# Fitting an antibody to a Leptospira PF04365 protein

The target is a PF04365 family protein from Leptospira, or possibly one domain of it: MNLLEDVFKRNIRITLERRRHFEEDHPEMFGQDEKIAECLSQPDQVRISKADSSVELFYKLFEATPVGRKYLCAVIKNRGEDLFLVTAYFTDKVKEGVVLYG

The starting binder is an antibody Fv: VH: EVQLVESGGGLVQPGGSLRLSCAASGFTSTYSFVHWVRQSPGKGLEWVARIFLPNGSTRYADSVKGRFTISADTSKNTAYLQMNSLRAEDTAIYYCSRPYPGSRDRLEYWGQGTLVTVSS VL: DIQMTQSPILLSASVGDRVTITCRASQDILDLLAWYQQRTNGSPRLLIYSADDLQSGVPSRFSGSRSGTDFTLTISSLQPEDIADYYCQQSFSGLFTFGAGTKVEIK

Co-folded model of the target and the binder:
Amino acid sequence: MNLLEDVFKRNIRITLERRRHFEEDHPEMFGQDEKIAECLSQPDQVRISKADSSVELFYKLFEATPVGRKYLCAVIKNRGEDLFLVTAYFTDKVKEGVVLYG
Amino acid sequence: EVQLVESGGGLVQPGGSLRLSCAASGFTSTYSFVHWVRQSPGKGLEWVARIFLPNGSTRYADSVKGRFTISADTSKNTAYLQMNSLRAEDTAIYYCSRPYPGSRDRLEYWGQGTLVTVSS
Amino acid sequence: DIQMTQSPILLSASVGDRVTITCRASQDILDLLAWYQQRTNGSPRLLIYSADDLQSGVPSRFSGSRSGTDFTLTISSLQPEDIADYYCQQSFSGLFTFGAGTKVEIK
Repeated sequence: MNLLEDVFKRNIRITLERRRHFEEDHPEMFGQDEKIAECLSQPDQVRISKADSSVELFYKLFEATPVGRKYLCAVIKNRGEDLFLVTAYFTDKVKEGVVLYG
Repeated sequence: EVQLVESGGGLVQPGGSLRLSCAASGFTSTYSFVHWVRQSPGKGLEWVARIFLPNGSTRYADSVKGRFTISADTSKNTAYLQMNSLRAEDTAIYYCSRPYPGSRDRLEYWGQGTLVTVSS
Repeated sequence: DIQMTQSPILLSASVGDRVTITCRASQDILDLLAWYQQRTNGSPRLLIYSADDLQSGVPSRFSGSRSGTDFTLTISSLQPEDIADYYCQQSFSGLFTFGAGTKVEIK
């Protein structure tokens, strides 16, 4: 599987190689593929990064994770015709950004 | 009460080896990380390595990759830093640190540090 | 690697002054930045996490902020016990990096 559909009906590219890289950076996300897919398809909010307008931040609150009640943040790079998952991680809060959805 | 205690520092010649220990007490969850951070005399902090306890995933700074190995024995609540092929620039106080559970940018817990001196 | 450019290296101020320390990230790190205090002969102490969240037990005179890739630690009214070194640290990548540090002293 290399594509997930997001809330905007866009195909988000996820390769096995890229999944391994972000799990190396954020090993707490190992085994969380289902939550990542849910965060992309049914986010609470989507925000555009203030530092890079091609970076989109998908947030969804999960009541139960390995570390308790946390937001999952999925970070998407939008290159126009190519959208791909850069990384994912758990966080306590939704932070500043230009609201795109939610 | 949460505590981290480093041990194993000392004087060693270039090319030598040391193993540092980080004994933990008072932690209620193993879904967390252990980090090593070092500080050369009169200098700033430098991150060295980390291990994710649930699956043993490791990451190393480029300056130590191939020479240092981080490991953990969760039955003893202890993490280790095996340092091989030591160089003078490895001289530092070595801290172990653990984040608040589920956080990576929240190194809340720190030990007192253990001094490693690499000198010919 | 993500570089954290911290300034100033040395800051001399009077008790009661507003003190500002900056870190600039070499790339977007979102809000994944922490600030630490280290007193002479002490271990680092977490002050701020996630750019602007105050750690429990840290006095409210400490605050953090973010503007793009620029991050700021502010001490609203410098106290004598705030004499220390201060470090920023990013955790966006799996290769953590610290700023070079800022020494704060009372003149």

Numbering is sequential along each chain. H: marks heavy-chain residues, L: marks light-chain residues, and unprefixed residues belong to the target.

The heavy chain and CDR-L3 gather around the target's largely acidic stretch from Glu24 to Glu28, which includes His26 and Pro27. CDR-L1 rests on the strand residues Leu57 and Tyr89, while CDR-L2 meets a loop carrying Lys93 and Lys95.

All structures and binding effects here are model predictions, and experiments might show something different. Each mutant is built from and compared with the best design so far, called the reference.

## L: phenylalanine 92 to lysine

L:Phe92, in CDR-L3, hydrogen-bonds to His26 through its backbone. What happens with a lysine here?

Predicted affinity falls sharply. The lysine only grazes Asp25 and His26, and H:Tyr31 loses its hold on Glu28. The ring may support the loop's placement, so even a backbone contact could depend on the side chain.

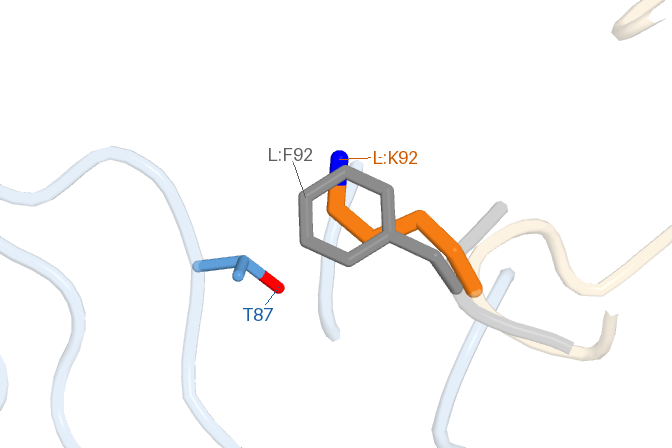
L: phenylalanine 92 to lysine near Thr87, with the old side chain gray, the new one orange and target residues blue. Here and below, any dashes link polar atoms that lie close in one sampled model; a bond that most other predictions lack is treated as absent in the text.

## H: phenylalanine 52 to asparagine, L: serine 50 to lysine

H:Phe52, in CDR-H2, lies against Pro27 and Glu28, and the backbone of L:Ser50 bonds to Lys95. How do a small amide and a positive charge fare in their places?

The predicted loss is large, and no reliable binding arrangement emerges. Asparagine would cover less of the proline, and lysine could repel Lys95, but neither mutation can be singled out.

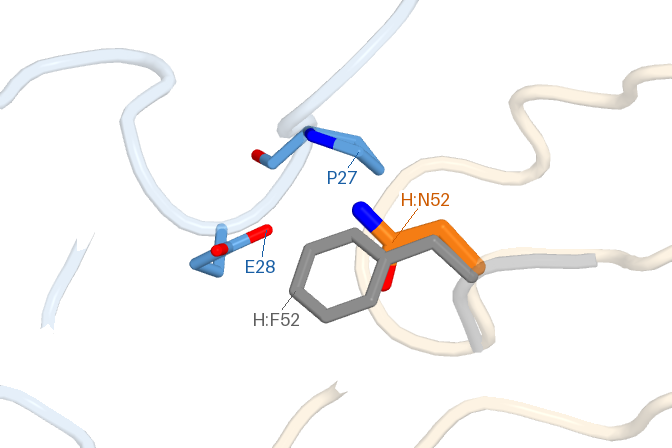
H: phenylalanine 52 to asparagine near Pro27 and Glu28, with the mutant overlaid on the earlier pose.

## H: phenylalanine 52 to isoleucine, L: leucine 32 to aspartate

Here the ring over Pro27 and Glu28 becomes a branched hydrocarbon, while L:Leu32, which rests on Tyr89, becomes an acid. Which way does the design move?

It ranks far worse, and its placement is uncertain. Isoleucine lacks a flat face for the proline, and aspartate puts charge into a nonpolar contact. Either could be responsible.

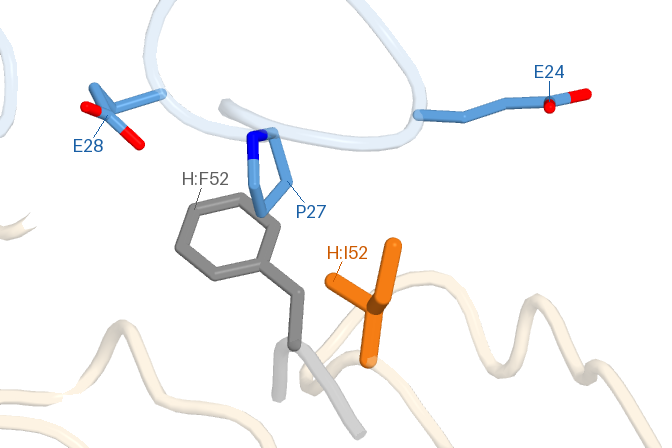
H: phenylalanine 52 to isoleucine near Glu24, Pro27 and Glu28.

## H: phenylalanine 52 to lysine, L: aspartate 28 to asparagine

H:Phe52 borders the acidic Glu28 as well as Pro27, and L:Asp28 bonds to Ser49 and touches Ala51. What follows from making the first positive and the second neutral?

The mutant is far inferior by the score, with no dependable pose. All three pairs that remove H:Phe52 do badly, which suggests the ring matters, although it is never replaced alone.

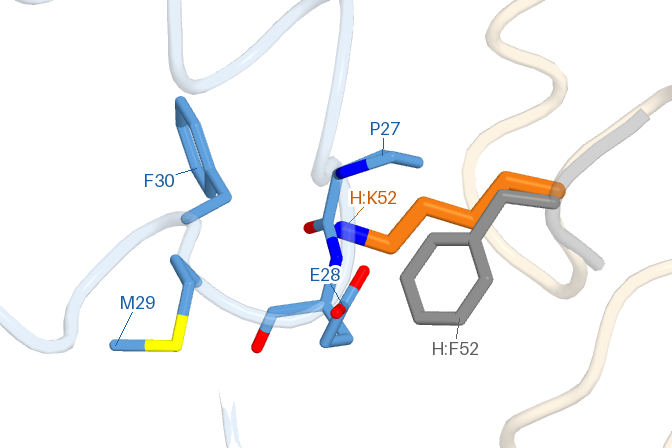
H: phenylalanine 52 to lysine near Pro27, Glu28 and Phe30, with the mutant overlaid on the earlier pose.

## L: aspartate 31 to glutamate

L:Asp31, in CDR-L1, leans on Lys95. Does a longer acid make a difference?

Predicted affinity is essentially unchanged, so the starting design remains the reference. Glutamate keeps the Lys95 contact and adds a hydrogen bond to Tyr89, whose benefit may be offset by the cost of ordering a more flexible side chain.

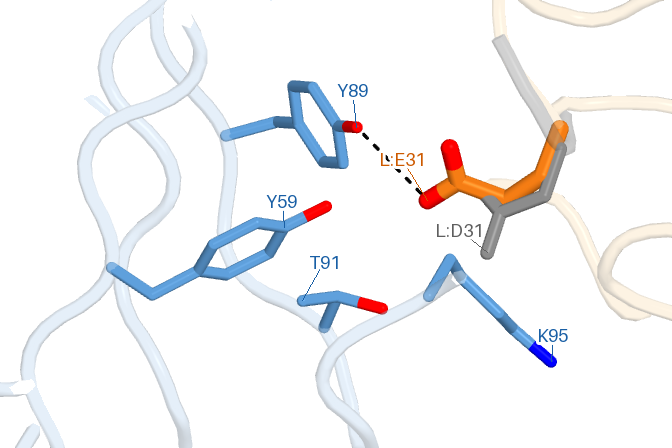
L: aspartate 31 to glutamate near Tyr89 and Lys95.

## H: arginine 104 to glycine

H:Arg104, in CDR-H3, bonds to His26 and the Asp25 backbone and presses against His26 and Glu28. What does removing its side chain do?

Predicted affinity rises, and this mutant becomes the reference. Glycine has no lasting target contact, but H:Arg59 gains a bond to the Glu24 backbone and L:Phe92 now meets Thr87. Less bulk or a freer backbone may let the surrounding loops settle better.

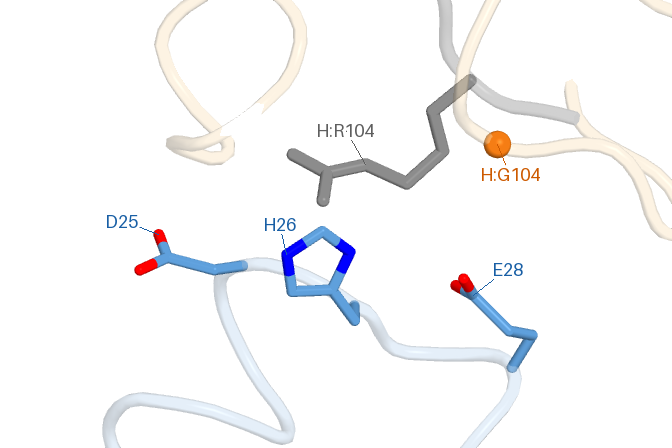
H: arginine 104 to glycine near Asp25, His26 and Glu28.

## H: tyrosine 31 to phenylalanine, L: leucine 30 to tryptophan

In this reference H:Tyr31, in CDR-H1, has no consistent target partner, while L:Leu30 sits on Leu57 and Tyr89. How does the complex respond when one loses its hydroxyl and the other grows?

The pair is predicted to destabilize it greatly. Phenylalanine skims Pro66, tryptophan lies on Val55, Val75 and Val86 instead of leucine's partners, and L:Asp31 gains a bond to Tyr89. The large ring may shift the light chain unfavorably, though the two effects cannot be separated.

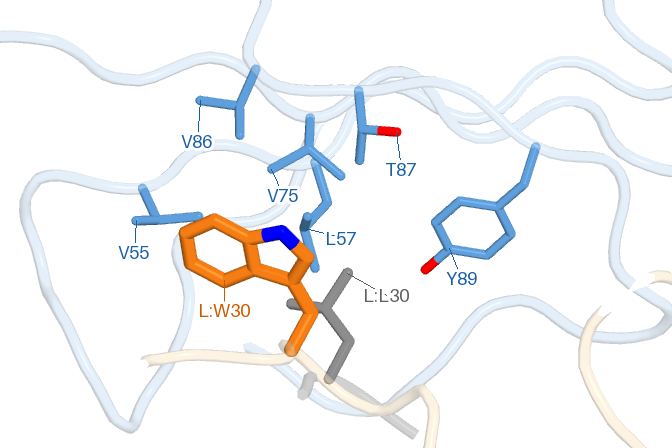
L: leucine 30 to tryptophan near Val55, Leu57, Val75, Val86 and Tyr89.

## H: serine 103 to asparagine

H:Ser103, beside the new glycine, hydrogen-bonds to Lys70. How does an amide compare with its hydroxyl?

The result is a predicted gain, and asparagine joins the reference. It bonds to the same lysine, so the contacts alone do not explain the difference. Its longer reach may give better geometry.

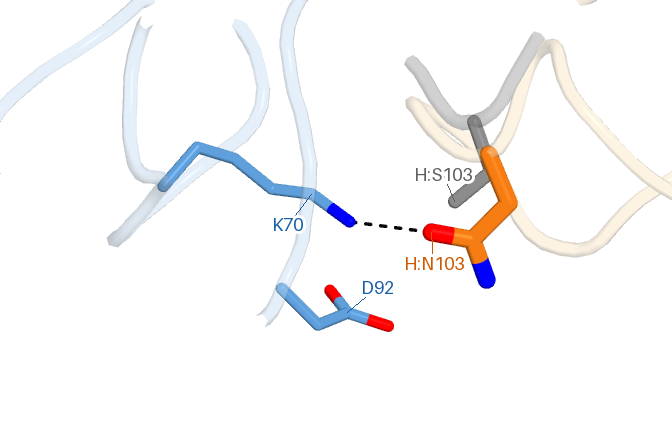
H: serine 103 to asparagine near Lys70 and Asp92.

## H: tyrosine 31 to asparagine

H:Tyr31 now rests against Pro66 and Val67. What comes of a small polar residue here?

The mutant ranks about level, and tyrosine stays. Asparagine only brushes Pro66, suggesting that the ring's packing contributes little in this reference.

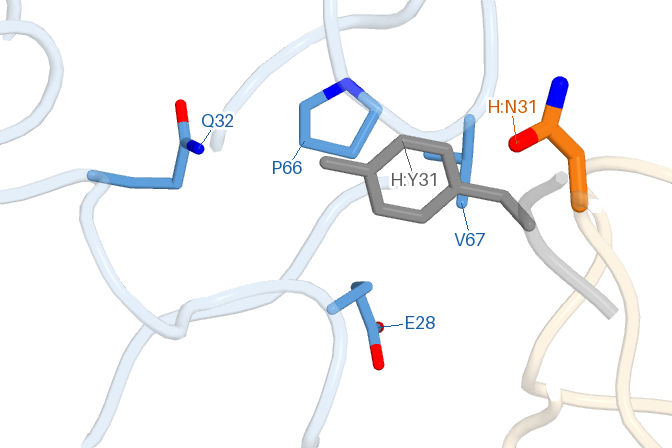
H: tyrosine 31 to asparagine near Pro66 and Val67.

## H: phenylalanine 33 to leucine, H: proline 54 to tyrosine

H:Phe33 touches Pro27, whereas H:Pro54 has no regular contact with the target. What happens when the first shrinks and the second grows?

This mutant is superior by the score, and both mutations are carried forward. Leucine meets Pro27 and Glu28, and tyrosine reaches Phe30. H:Tyr31 gains a bond to the Phe30 backbone, and the backbones of H:Gly102 and H:Gly104 bond to Glu28. The heavy chain seems to fit more closely, but the credit belongs to the pair.

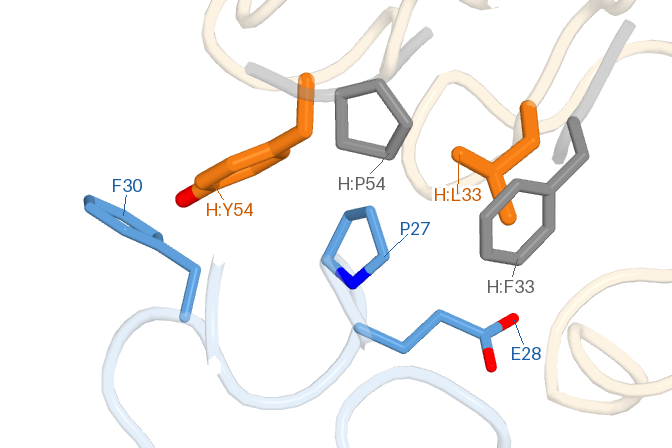
H: phenylalanine 33 to leucine and H: proline 54 to tyrosine near Pro27, Glu28 and Phe30.

## H: glycine 102 to alanine

The backbone of H:Gly102 bonds to Glu28 and Lys70. What does an added methyl group do?

Predicted affinity holds steady, and glycine is kept. Alanine sits only loosely by Glu28 and Val67, and H:Leu33, H:Phe52 and H:Gly104 all lose contact with Glu28. New packing of H:Pro101 on Val67 may compensate.

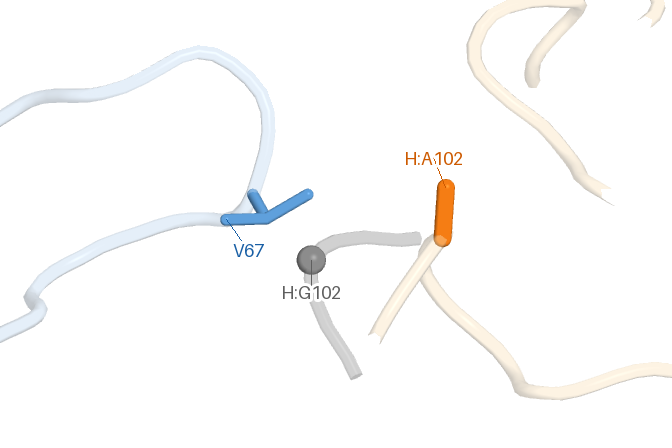
H: glycine 102 to alanine near Val67, with the old binder overlaid on the new pose.

## L: serine 93 to aspartate

L:Ser93, in CDR-L3, makes only glancing contact with Asp25. How is an acid received here?

There is no clear predicted gain or loss, and serine remains. Aspartate is just as peripheral, perhaps too distant for much repulsion, although L:Gly94 loses its backbone bond to Asp25.

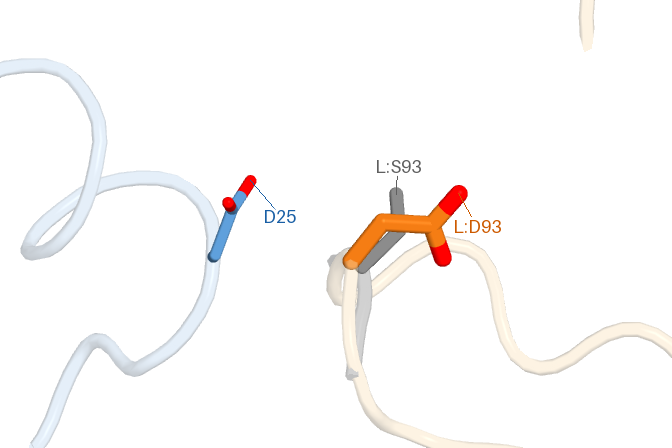
L: serine 93 to aspartate near Asp25.

## H: tyrosine 54 to glutamate

H:Tyr54 lies against Phe30. What happens when an acid replaces the ring?

The ranking hardly moves, so the reference keeps tyrosine. Glutamate also touches Phe30, while H:Phe52 gains contact with Phe30 and H:Pro101 with Val67. An aromatic side chain therefore seems optional here.

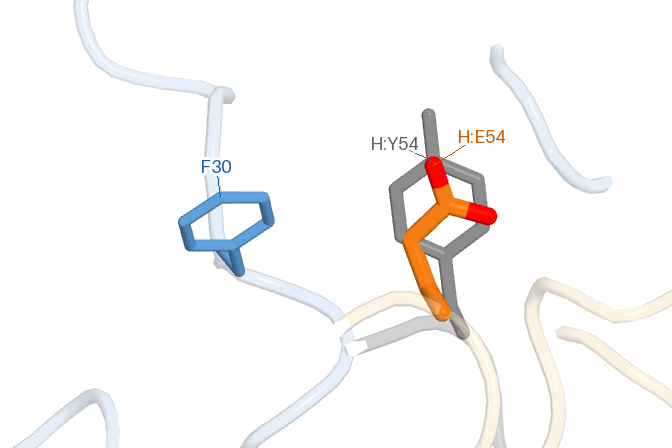
H: tyrosine 54 to glutamate near Phe30.

## L: serine 93 to asparagine

L:Ser93 still sits at the fringe of Asp25. How does a neutral amide do?

The two designs are comparable by the score, and serine stays. As with aspartate, the contact remains faint and the L:Gly94 bond disappears, so neither charge here nor that bond appears decisive.

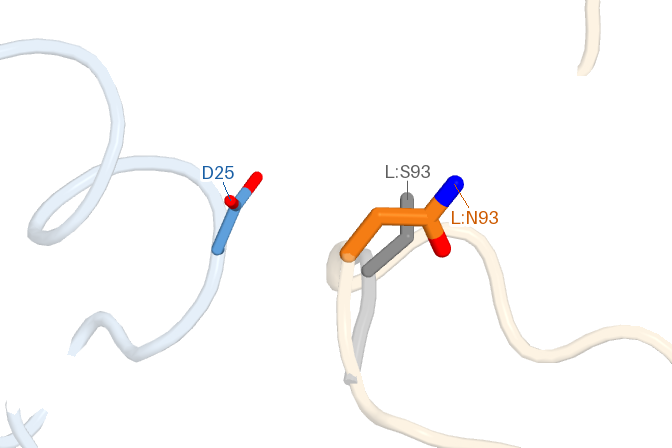
L: serine 93 to asparagine near Asp25.

## H: arginine 50 to isoleucine, H: asparagine 103 to tryptophan

H:Arg50 bonds to the Glu24 backbone and flanks Pro27, while H:Asn103 bonds to Lys70. What do two hydrophobic replacements bring?

Predicted affinity falls steeply, the pose is unresolved, and the reference stands. Isoleucine cannot make arginine's hydrogen bond, and tryptophan may crowd Lys70, but their separate effects are unknown.

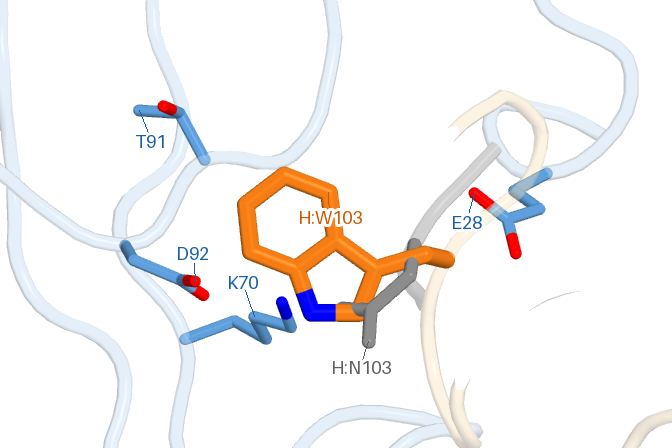
H: asparagine 103 to tryptophan near Glu28, Lys70 and Asp92, with the mutant overlaid on the earlier pose.

## The resulting design

The best design overall has this sequence: VH: EVQLVESGGGLVQPGGSLRLSCAASGFTSTYSLVHWVRQSPGKGLEWVARIFLYNGSTRYADSVKGRFTISADTSKNTAYLQMNSLRAEDTAIYYCSRPYPGNGDRLEYWGQGTLVTVSS VL: DIQMTQSPILLSASVGDRVTITCRASQDILDLLAWYQQRTNGSPRLLIYSADDLQSGVPSRFSGSRSGTDFTLTISSLQPEDIADYYCQQSFSGLFTFGAGTKVEIK

It carries four heavy-chain mutations: phenylalanine 33 to leucine, proline 54 to tyrosine, serine 103 to asparagine and arginine 104 to glycine. It ranks far better than the start, and its interface is modelled with confidence.

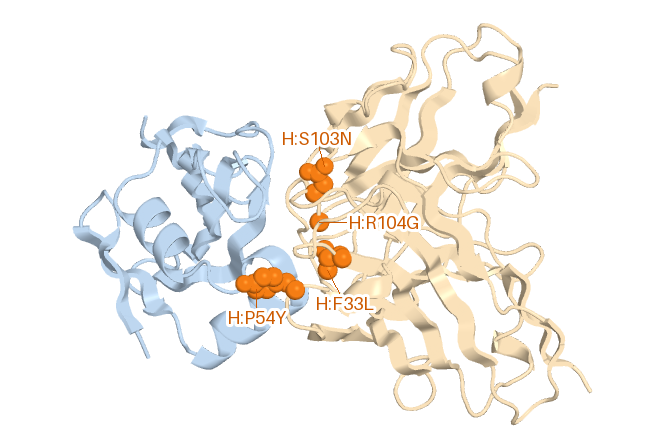
The final complex, with the target pale blue, the binder pale orange and side chains that differ from the start as orange spheres.

## What the target wants

Around Pro27 and Glu28, the predictions favor nonpolar cover from H:Phe52 and H:Leu33, with H:Tyr54 reaching Phe30, though glutamate serves about as well there. H:Arg50 and H:Arg59 bond to the Glu24 backbone, and the latter pairs with Asp25. In CDR-H3 they favor glycine over arginine at H:104 and an amide at H:103 facing Lys70, alongside the salt bridge from H:Arg106 to Asp92.

In the light chain, the favored design keeps L:Phe92 with its backbone bond to His26, and leucines at L:30 and L:32 against Tyr89. Acids at L:52 and L:53 complement the Lys93 and Lys95 loop, although they are never varied. L:31 and L:93 tolerate the modest swaps tried.

The predictions argue against lysine at L:92. Less directly, because the evidence comes from paired mutations, they discourage replacing H:Phe52 or H:Arg50, adding charge at L:32 or L:50, and putting tryptophan at L:30 or H:103. Extra contacts do not guarantee a predicted gain, and removing a well-connected side chain can bring one.